The binder covers a surface of helices and loops on a Nif11 domain-containing protein from Prochlorococcus, where lysines, acidic side chains and aromatic rings lie side by side.

The target sequence: MLHQADFLREVENSLSYKPYKESLLATCDENGVLTIEDANKMLADHGHDFEEVLEDPYDSDPIKLRERNAHELLAWLGY

The starting binder, an antibody Fv: VH: QVQLVESGAEVKKPGSSVKVSCKASGGRLSRYIISWVRQAPGRGLEWMGRFDFSSGGTNYAQNFPGRVTITADKSTSTVYMELRSLTSDDTAVYYCARSKGFRLLGVWGQGTMVTVSS VL: AIRMTQSPSTLSASVGDRVTITCRASQTIDYDVAWYQQKPGKAPKLLIYDDDYLLSGVPSRFSGSGSGTEFTLTISSLQPDDFATYYCQQVDDDLIITFGQGTRLEIK

The predicted pose of the binder on its target:
Amino acid sequence: MLHQADFLREVENSLSYKPYKESLLATCDENGVLTIEDANKMLADHGHDFEEVLEDPYDSDPIKLRERNAHELLAWLGY
Amino acid sequence: QVQLVESGAEVKKPGSSVKVSCKASGGRLSRYIISWVRQAPGRGLEWMGRFDFSSGGTNYAQNFPGRVTITADKSTSTVYMELRSLTSDDTAVYYCARSKGFRLLGVWGQGTMVTVSS
Amino acid sequence: AIRMTQSPSTLSASVGDRVTITCRASQTIDYDVAWYQQKPGKAPKLLIYDDDYLLSGVPSRFSGSGSGTEFTLTISSLQPDDFATYYCQQVDDDLIITFGQGTRLEIK
């Protein structure tokens, strides 16, 4: 397995990265927080849910993830 | 909490190879992307490549043409970086780091000193 | 590949100073810039990503800005703990990561 496996991730990210990220950040409140509906939809659109996020926050602040911080959720997804 | 522990320091001769290990604990292995970054004494950071556990895929920096191989053993949650055809210019601390997605290096190992001496 | 050039290479400053470190990309960057702090004998630590978003626990005196080809890290009032080497980092369309060469911030 050389470089083929990264191709799908690269295409997916490059095609949607900047417009999606900007759109997502434009919908959060003045504290950078997404509504419950928007956060759940965001995760579901990527095949994830909050149970996964809180079980493996990576190096993100779990409090900020639980509070639905948009930057932290985007980073958790790989953006 | 994710932790990364690297193998011990190595002293190598020019022309040989080195294989450094990085064992991950905590978090979900299936979302792990592990990068290797080196730093020569007194110098800057140099990304070498990554392994993606979700796909089994790799990416390599262009400045190590054909010299770097990154592999993994899912059963032990360990990633390996092998650097071949060593020269004294390869003397450096070698870090593994867990990527937060494809671009952010949020968790770092302690570093492995590799000394290449003639 | 995209080159990241940091300036200055070394910056001497006093506690309380406002300091600015600049990172210039050789071409327009589609992905956002991240900033790392490294102290002697330790691994780098991620401070800022998405150009200007501070990780939890990073003091508010740190800020990032920039777009296109020019990005900055600013420390508004330098503290003793801030003397370290700072690196900018980008990723290109082929997912290759490149760091700037580093800026060593030292006590004047």

Binder residues carry H: or L: for the heavy or light chain and are numbered sequentially along each; target residues have no prefix. Every structure and outcome here is a computed prediction, untested by experiment.

We begin with L:D30S/L:Y31F, where the aspartate grazes Y17 and K18 and the tyrosine rests on Y17. Is this variant a tighter or a looser binder? Neither; predicted affinity roughly matches the start, which we keep. The binder shifts, the serine grazes S14 too, and the phenylalanine adds V11, apparently to little net effect.

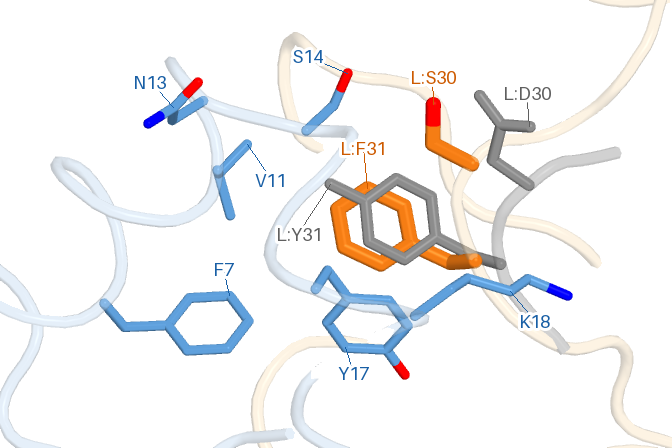
L:D30S/L:Y31F near V11, S14, Y17 and K18, with old side chains gray, new ones orange and target residues blue. The close-ups each come from a single predicted structure, whose polar contacts are dashed; the discussion ignores those that don't recur across predictions.

In H:Y32R/L:D32F, the tyrosine only brushes Y58, while the aspartate forms a salt bridge with K21. Is binding gained or reduced? Gained, by prediction, and both mutations stay. In a shifted pose, the arginine pairs with D56 and lies against Y58, and the phenylalanine covers K18, K21 and E22. Their long carbon stems may suit a ring, though either mutation could be responsible.

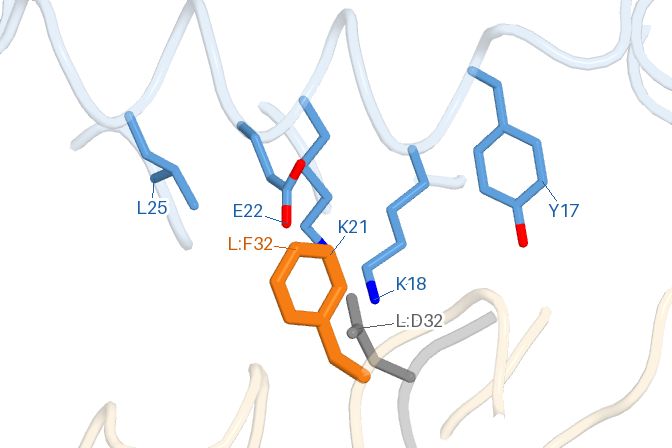
L:D32F beside K18, K21 and E22.

L:D50L/L:L95R replaces an aspartate bonded to K21 and H71, and a leucine with no lasting contact. Can it out-bind the best design so far? No, it is predicted to fall far short. No reliable pose emerges, so we can only suspect the loss of the aspartate's salt bridge and hydrogen bond, or the added arginine.

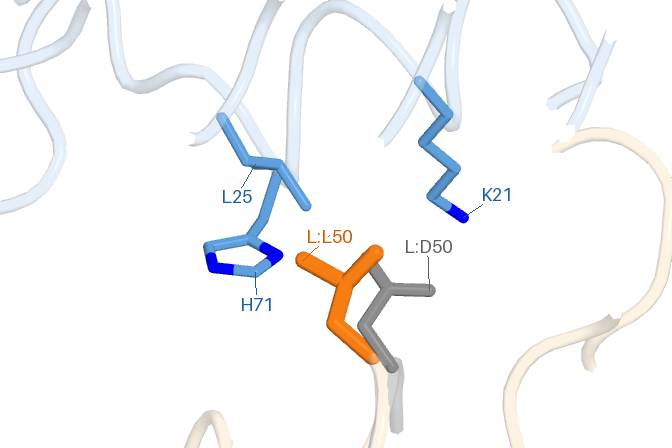
L:D50L laid onto the earlier design's pose, near K21, L25 and H71.

With H:G106V/L:L55E, neither old residue holds a steady contact. Does this compromise binding? It doesn't; predicted binding strengthens, and we keep both. The binder shifts, the valine meets D59, and H:G101 bonds backbone to backbone with A75. A closer fit may outweigh the new glutamate's awkward position near the equally negative E72.

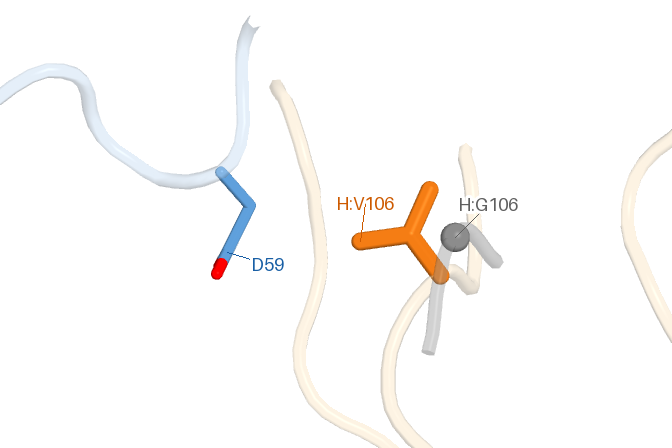
H:G106V beside D59.

H:D52N/H:V106I alters an aspartate resting on A5 and that valine on D59. Does it sacrifice binding strength? Yes, predicted strength is sacrificed. The asparagine only skims F7, the isoleucine still meets D59, and H:G101 loses its bond to A75. Either weaker packing or extra bulk might be the cost.

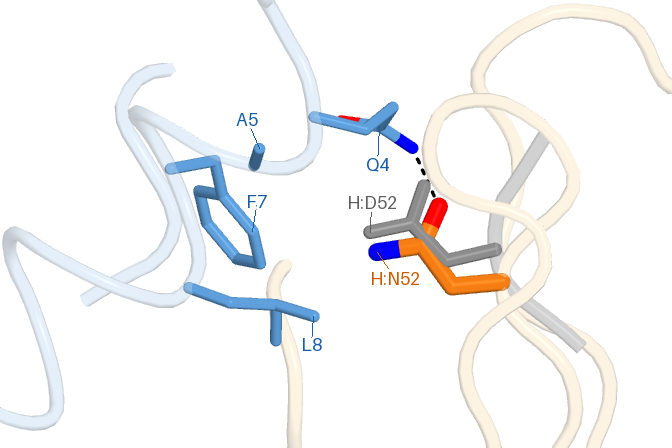
H:D52N near Q4, A5, F7 and L8.

Take H:R103F/L:L95G, where the arginine sits near K21 and the leucine touches V11. Is this a tighter or a looser binder? Tighter, in the model, and it becomes the best design so far. Neither new residue makes steady contact, but L:Y31 gains hydrogen bonds to K18 and K21. Relief of repulsion between positive charges is plausible, though the glycine may contribute.

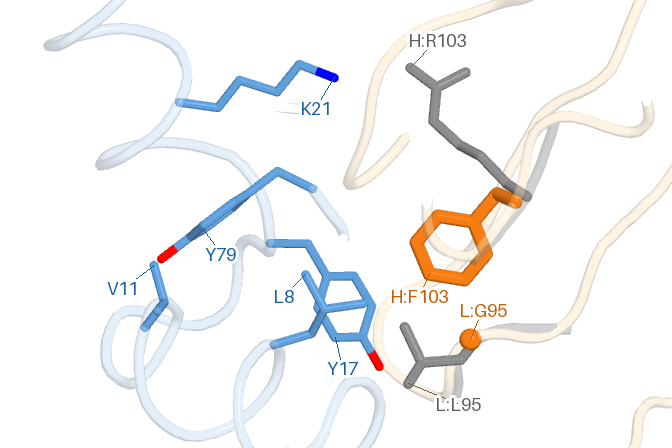
H:R103F/L:L95G near V11, Y17, K21 and Y79.

H:F102Y/L:D93Y changes a ring lying against Q4, A5 and L8, and an aspartate grazing L15. Is binding gained or reduced? Neither; predicted binding is about unchanged, and the pair is left behind. H:Y102 meets V11 and L:Y93 finds no steady partner, so one patch of packing may simply replace another.

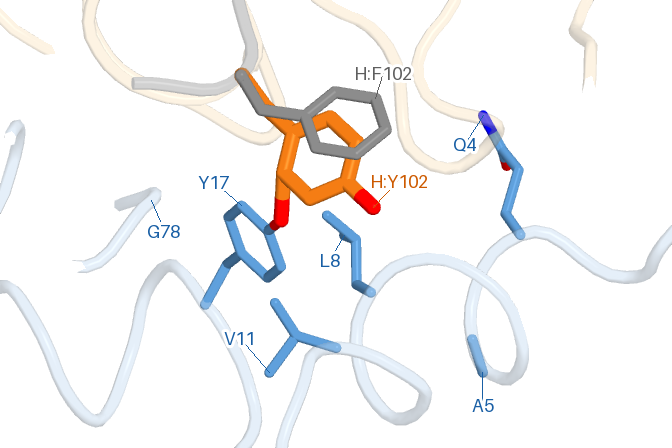
H:F102Y near Q4, A5, L8 and V11.

In H:R28S/H:L104E, the arginine by now only brushes D56, and the leucine has no stable contact. Can this variant out-bind the best design so far? Yes, the model says it can, and both mutations carry forward. The serine skims D56 and Y58, the glutamate A75. The benefit may be indirect: H:S30 bonds to Y58, H:R31 meets H48, and H:R32 trades its salt bridges for a hydrogen bond to the A75 backbone.

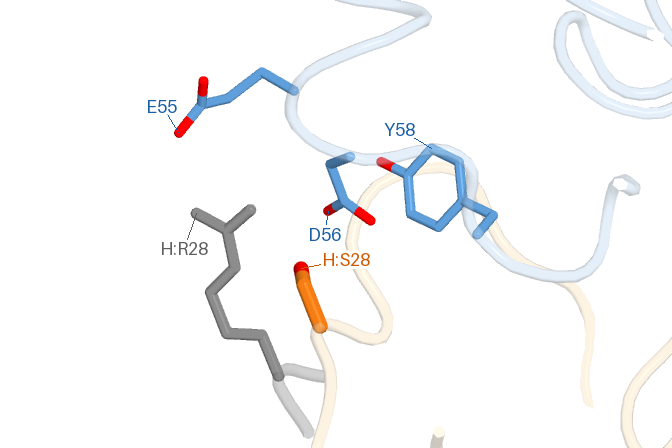
H:R28S near E55, D56 and Y58.

H:D52W/H:R98Y removes a faint contact with H3 and a salt bridge with D59, respectively. Is binding compromised? Yes, severely, by prediction. The pose moves, with the tryptophan against E10 and the tyrosine hydrogen-bonded to D59. A neutral partner may serve that aspartate less well, or the bulky tryptophan may displace the binder.

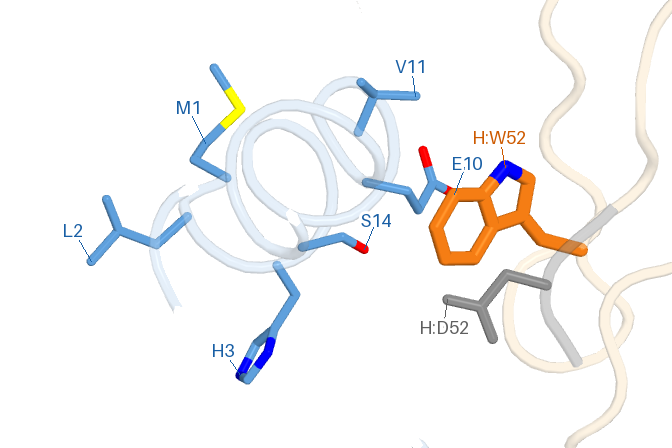
H:D52W near H3, E10 and V11.

Consider H:R32H/L:Y53F. The arginine lies on Y58 and bonds to the backbone of A75 and W76; the tyrosine bonds to N69 and E72. Does this sacrifice strength? Yes, a great deal of predicted strength. Both new rings still pack, the phenylalanine also reaching K64, but neither keeps those hydrogen bonds, which suggests that packing alone is insufficient.

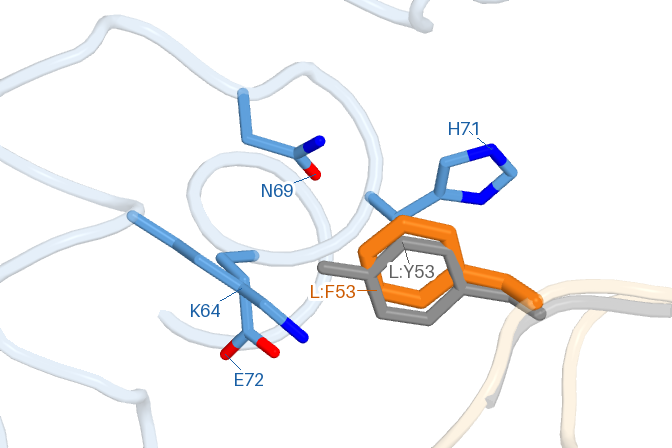
L:Y53F among K64, N69, H71 and E72.

H:G101M/L:S56Q replaces a glycine skimming A75, G78 and Y79, and a serine hydrogen-bonded to D61. Is the variant tighter or looser? Far looser, by prediction, and it settles into no dependable pose. There are no contacts to explain this, though either longer side chain might crowd its site.

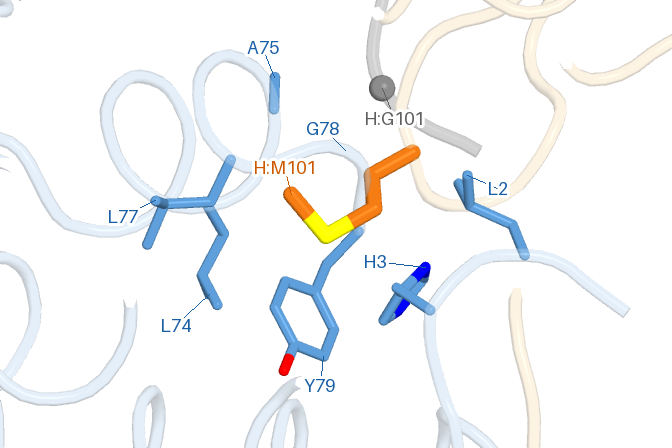
H:G101M laid onto the earlier design's pose, near A75, G78 and Y79.

In H:S99E/L:F32Q, the serine grazes D59 and the phenylalanine covers K21, E22 and L25. Is binding gained or reduced? Greatly reduced, in the model. The binder shifts, and the glutamine bonds to Y17 and K21 but leaves E22 and L25, while the glutamate brushes Q4 and D59. Lost packing and neighboring acids could both hurt.

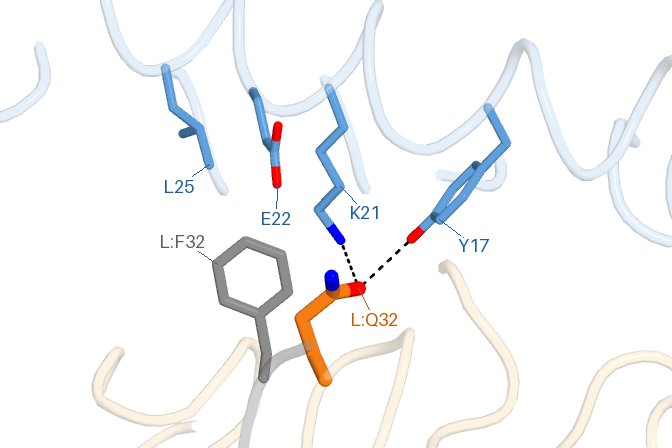
L:F32Q beside Y17, K21, E22 and L25.

This round tries H:G101D/H:F102H, changing the glycine beside A75, G78 and Y79 and a ring now resting on Y17 and Y79. Can it out-bind the best design so far? No, its predicted binding falls far short. The aspartate pairs with K21 and the histidine bonds to Y17, but the pose shifts, and H:S30, H:R31 and H:R32 lose contacts. The new bonds apparently cannot repay that disturbance.

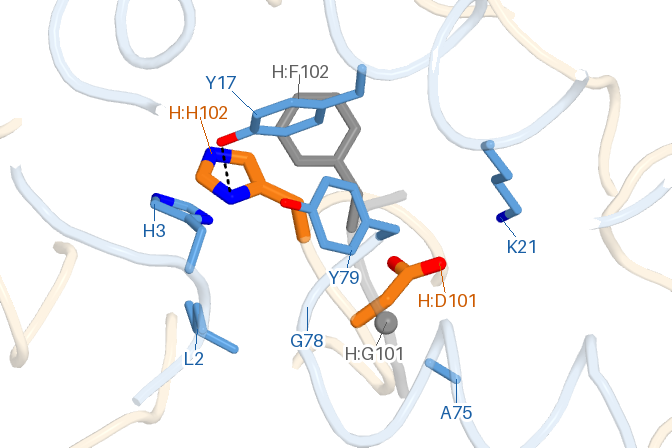
H:G101D/H:F102H near Y17, K21, A75 and Y79.

H:R32F/L:Y53W returns to the arginine holding Y58, A75 and W76 and the tyrosine holding N69, H71 and E72. Does it compromise binding? Yes, predicted binding is badly compromised. In a shifted pose, the phenylalanine has no steady contact, and the tryptophan bonds to E72 but not N69. Lost hydrogen bonds are again a likely cause, though we cannot separate the two positions.

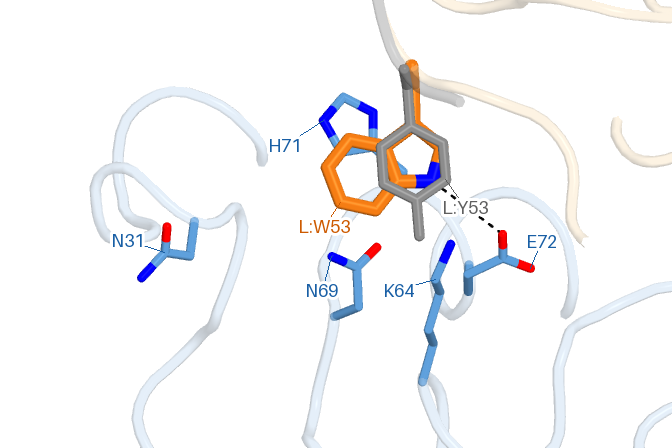
L:Y53W among K64, N69, H71 and E72.

With H:S30L/H:K100R, the serine bonds through its backbone to Y58, and the lysine lies along D59, S60 and A75 while pairing with E72. Is strength sacrificed? Yes, the model expects weaker binding. The leucine loses Y58, and the arginine bonds to the D59 backbone without the E72 salt bridge. Either loss could account for it.

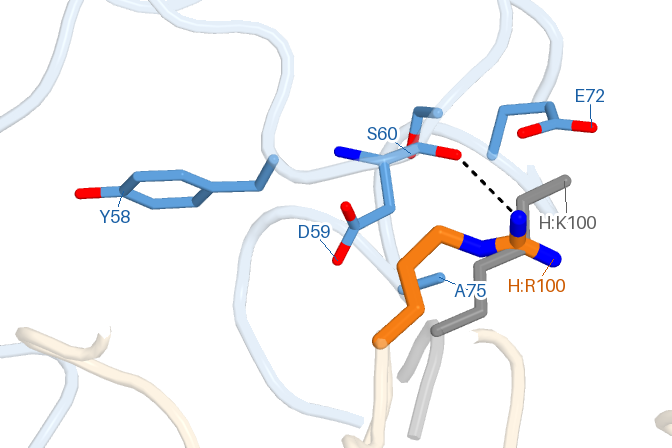
H:K100R near D59, S60, E72 and A75.

The best design overall comes from round eight and is predicted to bind far better than the start. It carries H:R28S/H:Y32R/H:R103F/H:L104E/H:G106V and L:D32F/L:L55E/L:L95G.

Its sequence: VH: QVQLVESGAEVKKPGSSVKVSCKASGGSLSRRIISWVRQAPGRGLEWMGRFDFSSGGTNYAQNFPGRVTITADKSTSTVYMELRSLTSDDTAVYYCARSKGFFELVVWGQGTMVTVSS VL: AIRMTQSPSTLSASVGDRVTITCRASQTIDYFVAWYQQKPGKAPKLLIYDDDYLESGVPSRFSGSGSGTEFTLTISSLQPDDFATYYCQQVDDDGIITFGQGTRLEIK

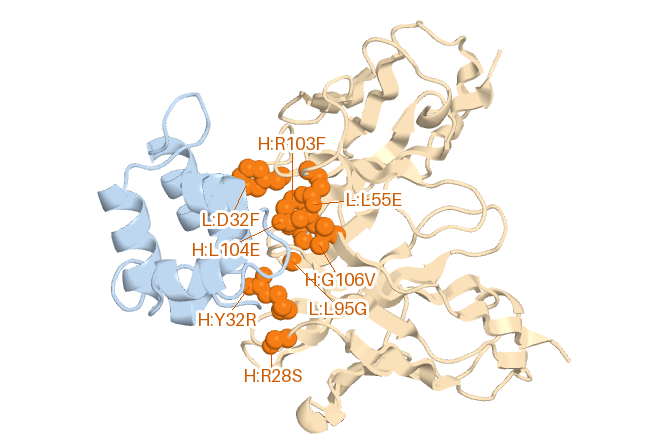
The final complex, with the target pale blue, the binder pale orange and side chains that differ from the start as orange spheres.

So what does this target want? Since the mutations come in pairs, individual roles remain inferences. On the heavy chain, the predictions favor arginine at H:32 for Y58 and the A75 and W76 backbone, arginine at H:98 for D59, and lysine at H:100 for E72, with glycine at H:101, phenylalanine or tyrosine at H:102 and valine at H:106. On the light chain, they favor phenylalanine at L:32 across K21, E22 and L25, aspartate at L:50 for K21 and H71, tyrosine at L:53 for N69 and E72, and serine at L:56 for D61. They disfavor positive charge near K21, added bulk at H:101, and trading established hydrogen bonds or salt bridges for packing alone, unless the replacement fits as broadly as L:F32 appears to.